Large ribosomal subunit protein uL22, a component of the ribosome that lines part of the exit tunnel for new polypeptides, was the target for an antibody Fv.

Target sequence: MEVKAVSKYTGIPASKVRPLVNMVRGKKVDEALALLRFTPTPKAKFIAKLVKSAAANAENNYQLDPADLRVAKIFADDAPSMRRYRPRSRGRVSPIRKRSSHITVVVTEQEG

The site combined a helical face with an adjoining loop. The target's helices presented nonpolar V29, L33, A55 and A56 among charged D30, R37, K52 and E59. The loop from Q63 to D68 carried the acidic D65 and D68, with E109 on a nearby strand.

Starting Fv: VH: DVQLKQSGPGLVQPSQSLSITCTVSGFSLSKYRVHWVRQSPGKGLEWLGVIKHNGKTKYNAAFISRLTISKDNSKSQVFFKMNSLQANDTGIYYCGRGGASEKGDYWGQGTSVTVSS VL: DIQMTQTTSSLSASLGDRVTISCRASQDIFDFLNWYQQKPDGTVKLLIYYADNLASGVPSRFSGSGSGTDYSLTISNLEQEDIATYFCQQHYQLPLTFGGGTKLEIK

The predicted pose of the binder on its target:
Amino acid sequence: MEVKAVSKYTGIPASKVRPLVNMVRGKKVDEALALLRFTPTPKAKFIAKLVKSAAANAENNYQLDPADLRVAKIFADDAPSMRRYRPRSRGRVSPIRKRSSHITVVVTEQEG
Amino acid sequence: DVQLKQSGPGLVQPSQSLSITCTVSGFSLSKYRVHWVRQSPGKGLEWLGVIKHNGKTKYNAAFISRLTISKDNSKSQVFFKMNSLQANDTGIYYCGRGGASEKGDYWGQGTSVTVSS
Amino acid sequence: DIQMTQTTSSLSASLGDRVTISCRASQDIFDFLNWYQQKPDGTVKLLIYYADNLASGVPSRFSGSGSGTDYSLTISNLEQEDIATYFCQQHYQLPLTFGGGTKLEIK
């Protein structure tokens, strides 16, 4: 049984989140949360919250024990970019693109 | 109308085995896991182990050498057996359908076990 | 193993009082904390799950709070039926572990 949590349009570029994704992929949920806590960045706190949400979904909806879960899959997909502007000298404005991602965490029971 | 009903002895001699049957209704053992917990005066509440939907078990390391949990899905029964009881195993033993959820936890009525000296 | 500590083993209060019961974990348990009520006849009931969510059928005078290692159960407007022992329990790691309990008595 695989159970997921998804956050769409996170405002975080996929390339910026992938090191954290790789750090926790395959880990037990408790290990993943501990590793992310030792990484005191807003991105790590965001990923930790999503892992916790996936574990809570597994318990609430499928009666699984969070203490017996692992991160089976975690990945980030590119999301549509958002247009922003940057004020320039002499009253000019130029468009910039703000990259974003969709982040998915999938948890499942430990093998055994 | 989820229910877990426990049977088994109340008084046990030292070094004897304890057997408790937990009969469930209102849910399927092929979909839900069942936990075992005891409460003793000296140690309070202790988690003993769990049997999962697929029959696999996990045990508290302190009990693994003398504890066996099994089940029969077709009879809706979970079996708890603990060997070599001593006086400090006196307490109340519960089976429960686990999962802290909006749908709730359900506990059996408890089986009071006294290991007389 | 994660040790759960309820420093107050017994608490006396009057009907209508607001009561707070504390629980401390030996490490961060990321809000994976339940509160249970055990009545004098031995029956056990889930009150709060995931630190602050009220379980089905539980009166709204019960609430949970806290994070990290420090958690609390609050009972507002204490009633006679609330005479019980209250246990916290972490469900972050196996083995699952419980606090020592806080027995609540009405003056």
């Amino acid at each position: 049984m695989e159970v997921k949590a998804v956050s769409k349009y996170t405002g975080i570029p996929a390339s910026k989140v992938r090191p954290l994704v790789n750090m926790v992929r395959g880990k037990k949920v408790d290990e993943a949360l501990a590793l992310l806590r030792f990484t005191p960045t807003p991105k790590a706190k965001f990923i930790a919250k999503l892992v916790k949400s996936a574990a809570a979904n597994a318990e609430n909806n499928y009666q699984l024990d969070p203490a017996d879960l692992r991160v089976a899959k975690i990945f980030a997909d590119d999301a549509p970019s958002m247009r922003r502007y940057r004020p320039r000298s002499r009253g000019r404005v130029s468009p910039i693109r703000k990259r974003s991602s969709h982040i998915t965490v999938v948890v499942t029971e430990q093998e055994g | 109308d989820v229910q877990l009903k426990q049977s088994g002895p109340g008084l046990v001699q030292p070094s004897q085995s304890l057997s408790i049957t937990c009969t469930v209704s209102g849910f399927s053992l092929s979909k839900y896991r069942v936990h075992w917990v005891r409460q003793s005066p000296g140690k309070g509440l202790e988690w003993l182990g769990v049997i999962k939907h697929n029959g696999k078990t996990k045990y508290n390391a302190a009990f693994i050498s003398r504890l066996t949990i099994s089940k029969d899905n077709s009879k809706s029964q979970v079996f708890f057996k603990m060997n070599s009881l001593q006086a400090n195993d006196t307490g109340i033993y519960y089976c429960g359908r686990g999962g802290a959820s909006e749908k709730g936890d359900y506990w059996g009525q408890g089986t009071s076990v006294t290991v007389s000296s | 193993d994660i040790q759960m500590t309820q420093t107050t083993s017994s608490l006396s209060a009057s009907l209508g009082d607001r009561v707070t019961i504390s629980c401390r974990a030996s490490q961060d348990i990321f809000d994976f904390l339940n509160w249970y009520q055990q009545k004098p006849d031995g029956t056990v009931k889930l009150l709060i799950y995931y630190a602050d969510n009220l379980a089905s059928g539980v009166p709204s005078r019960f609430s949970g709070s806290g994070s990290g290692t420090d958690y609390s159960l609050t009972i507002s407007n204490l009633e006679q039926e609330d005479i019980a022992t209250y246990f916290c329990q972490q469900h972050y790691q196996l083995p699952l572990t419980f606090g020592g309990g806080t027995k609540l008595e009405i003056k």

Numbering runs sequentially along each chain, and antibody residues are labelled heavy or light. All structures were predicted, and every verdict on binding came from computed assessments of their interfaces, not from experiment. Each design was made from, and compared with, the best so far, called the incumbent.

## Design 1: light Y92N

Light Y92 lay against target D30 and L33 and hydrogen-bonded to the D30 backbone. Replacing it with asparagine made the modelled interaction far weaker. The complex could not be placed reliably, perhaps because a small polar amide offered too little nonpolar surface.

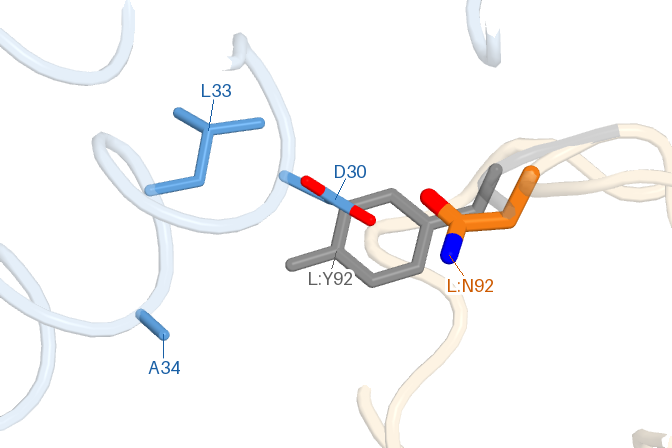
Light Y92N near target D30, L33 and A34, with the old side chain gray, the new one orange and target residues blue. Throughout, dashed lines are the polar contacts of just the one model drawn; the text goes by what most predictions agree on, which may be fewer bonds.

## Design 2: heavy A100T, light F32A

The backbone of heavy A100 hydrogen-bonded to target E59, while light F32 contacted target K52, A55 and P66. Together the mutations were predicted to impair binding severely. The pose shifted, leaving light A32 without a steady partner and heavy T100 grazing target A67. Losing the ring and crowding the heavy loop were both plausible causes.

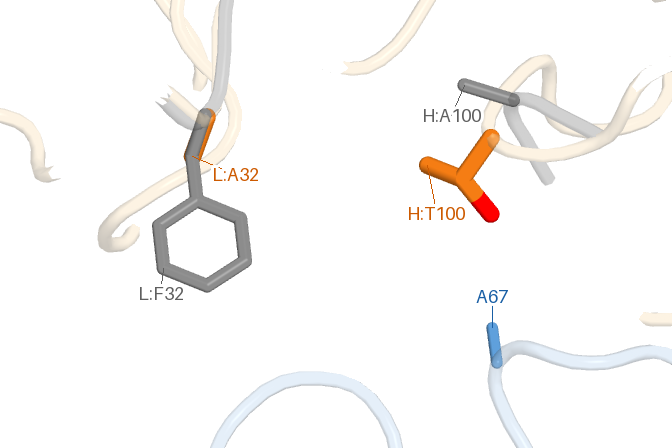
Light F32A and heavy A100T with target A67, the old binder superposed on the new pose.

## Design 3: light F32L, light L94R

Light F32, which spanned the target's helix and loop, became leucine, and light L94, resting on target A67, became arginine. The modelled interaction weakened greatly. With no dependable pose, the effects of the two mutations could not be separated.

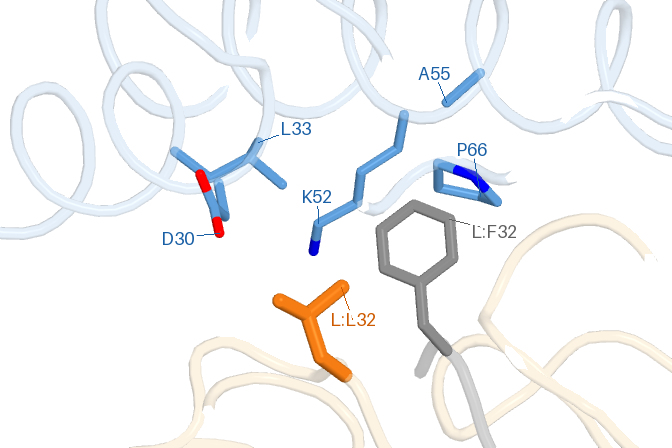
Light F32L beside target D30, L33, K52, A55 and P66.

## Design 4: heavy S101T, light F30R

Heavy S101 touched target N60, and light F30 covered target L33 and R37. A large loss of binding was predicted, and the pose became uncertain. Arginine may have been repelled by target R37, although the branched threonine could also have contributed.

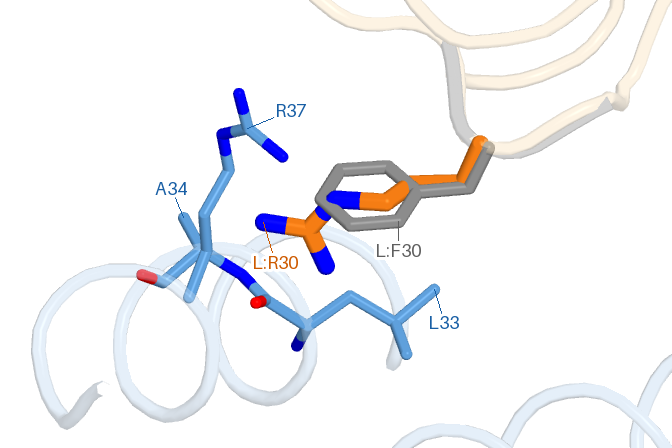
Light F30R, superposed on the earlier pose, with target L33, A34 and R37.

## Design 5: light F32L

This design changed only the ring that met target K52, A55 and P66. The modelled interaction was again far weaker, with no reliable pose. F32L was therefore sufficient to explain design 3. Hydrophobicity alone seemed inadequate here, suggesting a need for the broad, flat face of an aromatic ring.

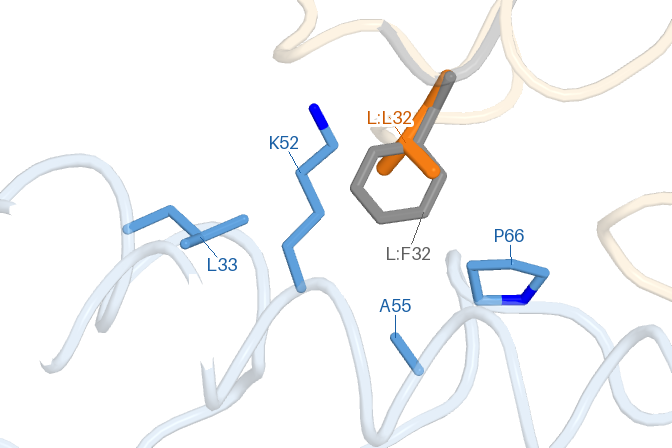
Light F32L, superposed on the earlier pose, with target L33, K52, A55 and P66.

## Design 6: heavy S101D, light F30D

Aspartate replaced both heavy S101, beside target N60, and light F30, over target L33 and R37. The pair was predicted to impair binding greatly, and no trustworthy pose emerged. Neither charge had worked at light 30, consistent with a need to cover target L33, but heavy 101 had changed both times too.

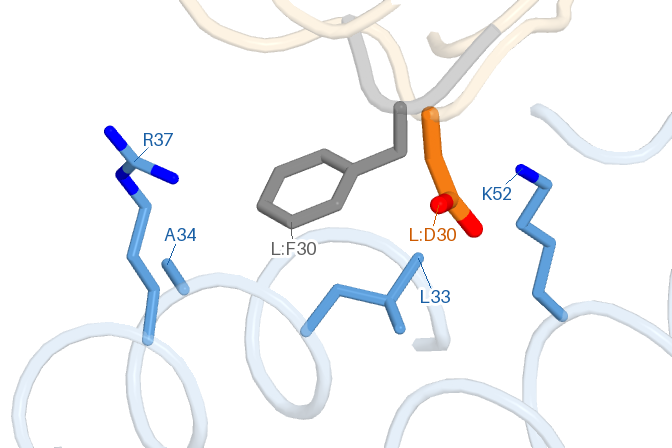
Light F30D, superposed on the earlier pose, with target L33, A34, R37 and K52.

## Design 7: heavy K58R

Heavy K58 formed a salt bridge with target D68. Arginine left predicted binding essentially unchanged, so the incumbent stayed. It kept the bridge and added hydrogen bonds to the backbone of target E111 and G112, which may have been worth little at a flexible chain end.

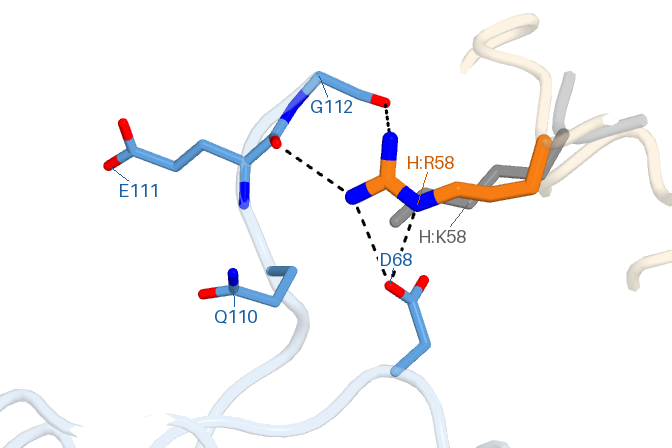
Heavy K58R with target D68, Q110, E111 and G112.

## Design 8: light Y50P

Light Y50 leaned on target A56 and E59 and hydrogen-bonded to the latter. With proline, the modelled interaction got weaker. The position lost steady contact, and light F30 parted from target R37. Proline presumably lacked both the reach and the hydrogen-bond donor that this helix favored.

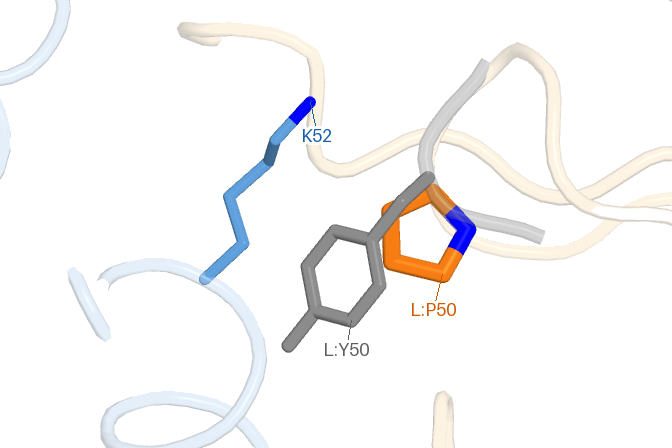
Light Y50P with target K52, the old binder superposed on the new pose.

## Design 9: heavy Y32F, light L94K

Heavy Y32 contacted target Q63, and light L94 contacted target A67. These mutations were predicted to improve binding, and the design became the incumbent.

Heavy F32 kept its partner, while light K94 formed salt bridges with target D65 and D68. Heavy R33 exchanged target D68 and E109 for E59 and the Q63 backbone, heavy K52 picked up target E109, and heavy H35 lost its hydrogen bond to target D65. A positive charge beside the acidic loop was an attractive explanation, although neither mutation was tested alone.

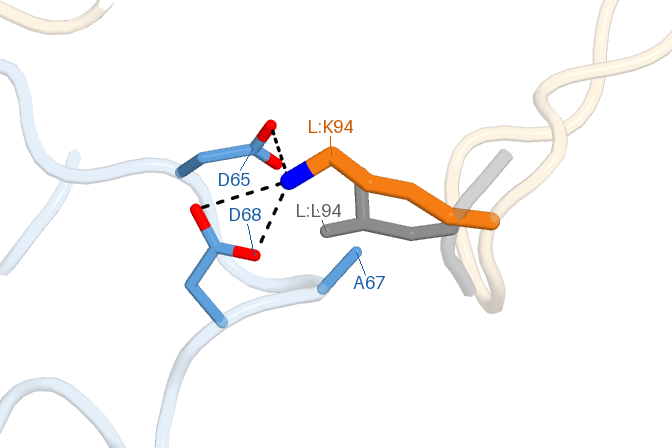
Light L94K with target D65, A67 and D68.

## Design 10: heavy A100Y

In the new incumbent, heavy A100 only brushed target E59. Tyrosine made the modelled interaction much weaker. Its ring lay against E59, but heavy R33 lost its salt bridge to that residue and light F32 left target L33. Like the threonine in design 2, a larger side chain may have disturbed its neighbors.

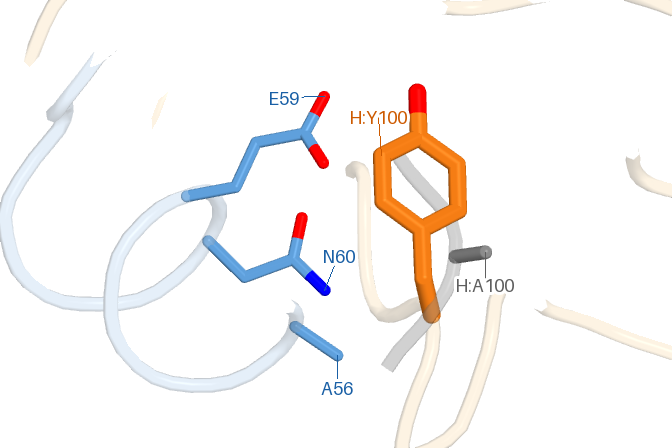
Heavy A100Y with target A56, E59 and N60, the old binder superposed on the new pose.

## Design 11: light Y92L

Light Y92 still contacted target D30 and L33 and hydrogen-bonded to the D30 backbone. Leucine strengthened the modelled interaction and was carried forward. It retained only the packing against D30, while light K94 gained contact with target A67. The contacts did not fully explain the gain, but the contrast with asparagine suggested that nonpolar bulk mattered more than the hydrogen bond.

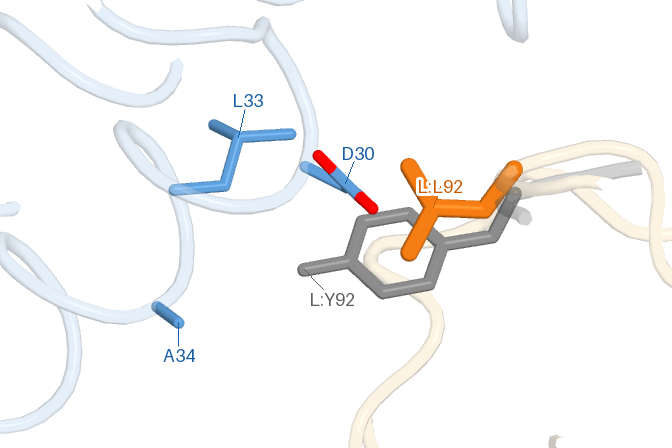
Light Y92L with target D30, L33 and A34.

## Design 12: heavy S101G

Heavy S101 rested against target N60. Removing its side chain made no appreciable difference to predicted binding, and the mutation was not kept. Glycine merely skimmed target E59 and N60, so the serine probably contributed little, though larger replacements might still have been harmful.

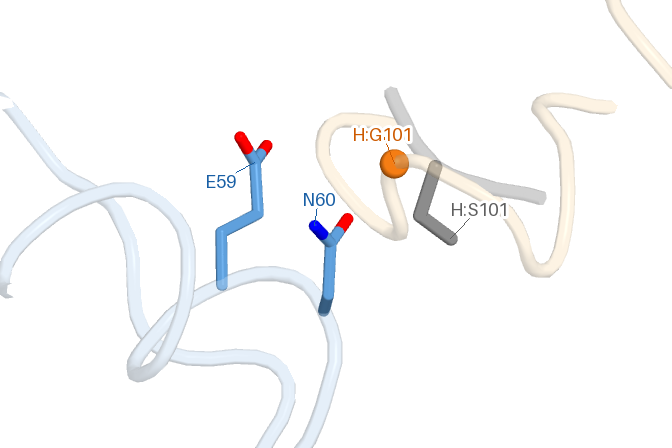
Heavy S101G with target E59 and N60.

## Design 13: heavy S101G, heavy K103R

The same glycine, in place of the serine beside target N60, was combined with arginine at heavy K103, which lightly touched target N60 and Q63. The modelled interaction held about level, and the incumbent remained. Heavy R103 found no steady partner, and heavy A100 lost its backbone hydrogen bond to target E59, suggesting that these contacts were of modest value.

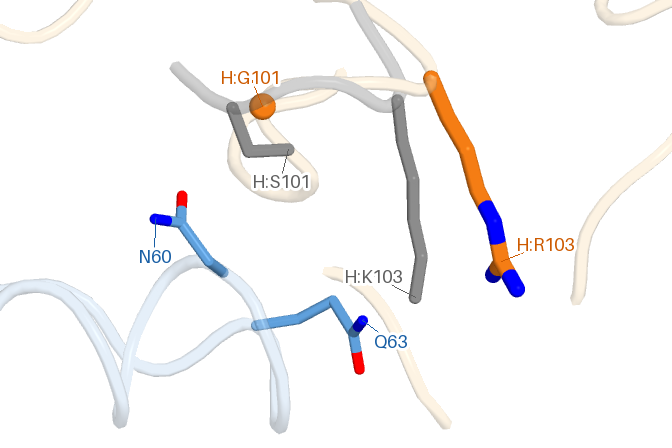
Heavy K103R and S101G with target N60 and Q63.

## Design 14: heavy R33Y, light F30P

Heavy R33 bridged target E59 and D65 and hydrogen-bonded to the Q63 backbone, while light F30 covered target L33, A34 and R37. Predicted binding fell sharply. Heavy Y33 touched target D65 and hydrogen-bonded to E109 but could form no salt bridges, and light P30 reached only target L33. Either loss could have been responsible.

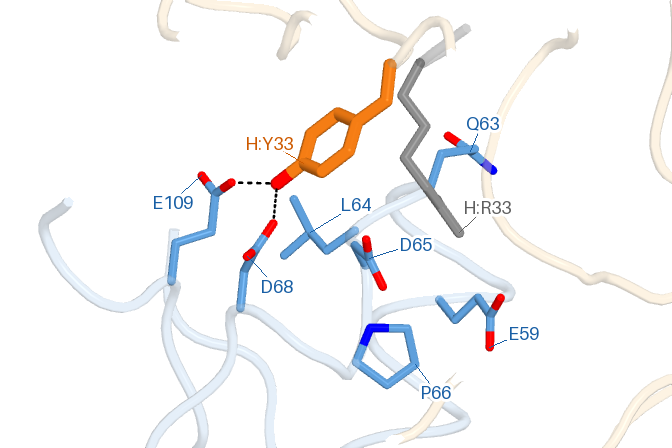
Heavy R33Y with target E59, Q63, L64, D65, P66, D68 and E109.

## Design 15: heavy G99E, light Y50G

Heavy G99 was at the edge of contact with target E59, and light Y50 hydrogen-bonded to E59 and lay on target A56. The modelled interaction became far weaker. Heavy E99 touched target Q63, light G50 made no lasting contact, and heavy R33 turned from target E59 to D68 and E109. Removing the ring and adding an acid near an acidic surface may both have been costly.

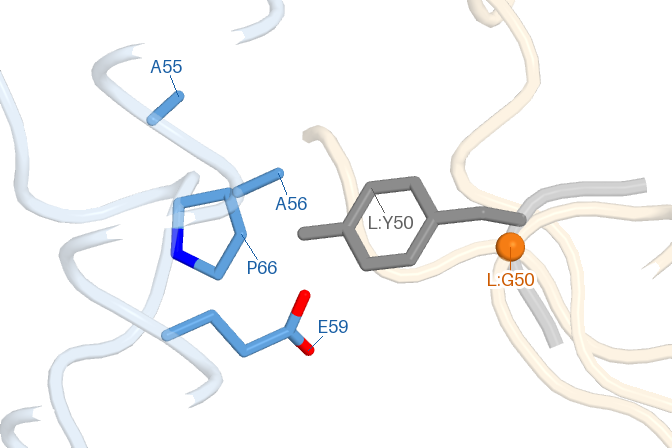
Light Y50G with target A55, A56, E59 and P66.

## Design 16: heavy K103R, light Y50W

Heavy K103 grazed target N60 and Q63, and light Y50 engaged target A56 and E59. The combination was predicted to improve binding and replaced the incumbent.

Heavy R103 remained peripheral. Light W50 preserved the hydrogen bond to target E59 and spread over target K52, A55, A56 and P66, while light F32 exchanged target K52 for V29. The larger ring was the likelier source of the gain, in keeping with the losses seen with proline and glycine, but it was not tested alone.

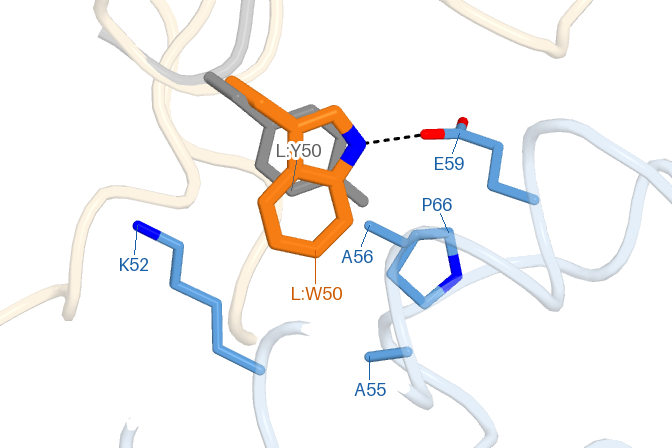
Light Y50W with target K52, A55, A56, E59 and P66.

## Design 17: light D31G

Light D31 lay against target K52 and formed a salt bridge with it. Predicted binding was about the same with glycine, which was not adopted. The bridge disappeared, but the backbone of light F30 gained a hydrogen bond to target K52, possibly compensating.

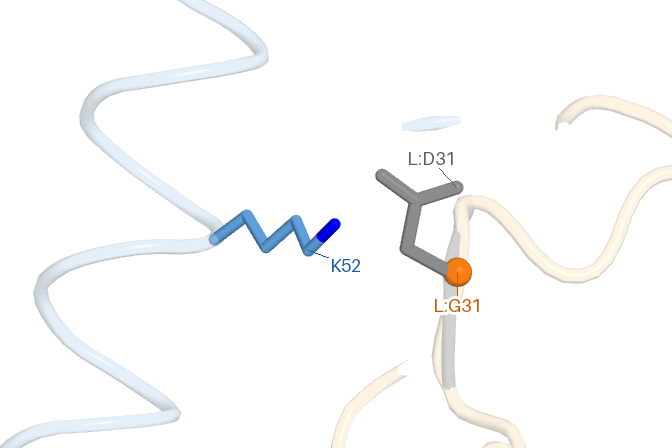
Light D31G with target K52.

## Design 18: light F30L, light K94H

Light F30 covered target L33 and R37, while light K94 bridged target D65 and D68 and touched A67. The mutations weakened the modelled interaction. Light L30 kept only target L33, and light H94 kept target A67 but replaced its salt bridges with a hydrogen bond to D65. Bridges from light D28 to target R37 and from heavy K52 to target E109 also broke. Reduced ring coverage and lost charge were both credible causes.

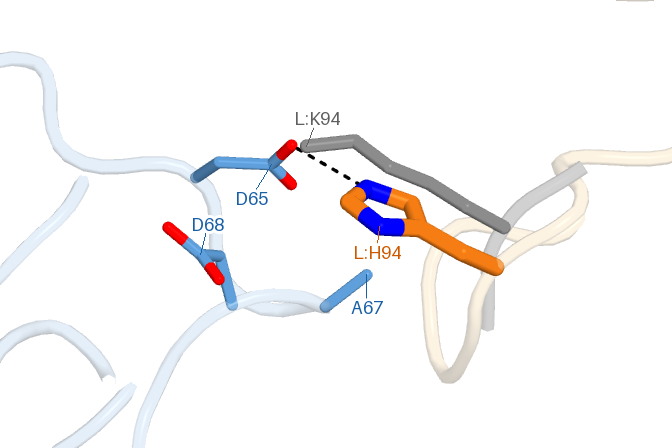
Light K94H with target D65, A67 and D68.

## What the predictions favored

Design 16 was the best overall, carrying heavy Y32F and K103R with light Y50W, Y92L and L94K. Its interface was confidently modelled, and its predicted binding was far stronger than that of the starting Fv.

Final Fv: VH: DVQLKQSGPGLVQPSQSLSITCTVSGFSLSKFRVHWVRQSPGKGLEWLGVIKHNGKTKYNAAFISRLTISKDNSKSQVFFKMNSLQANDTGIYYCGRGGASERGDYWGQGTSVTVSS VL: DIQMTQTTSSLSASLGDRVTISCRASQDIFDFLNWYQQKPDGTVKLLIYWADNLASGVPSRFSGSGSGTDYSLTISNLEQEDIATYFCQQHLQKPLTFGGGTKLEIK

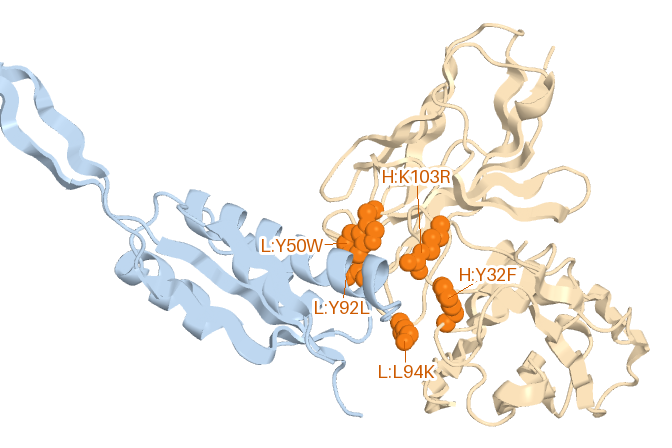
The final complex, with the target pale blue, the binder pale orange and side chains that differ from the start as orange spheres.

On the target's helical face, the predictions favored broad nonpolar side chains: phenylalanine at light 32, a large ring able to hydrogen-bond to target E59 at light 50, and leucine at light 92. Phenylalanine at light 30 also appeared useful, though it was never changed alone. Around the target's acidic E59, D65, D68 and E109, the better models placed positive charges at heavy 33, 52 and 58 and light 94. Heavy 58 accepted lysine or arginine, and light 31 and heavy 101 tolerated glycine.

The changes to avoid, on this computed evidence, were shrinking the rings at light 32 or 50, putting a small polar residue at light 92, and adding bulk at heavy 100. Paired mutations also argued, less firmly, against replacing light F30, removing the charge at heavy 33 or light 94, and placing an acid at heavy 99.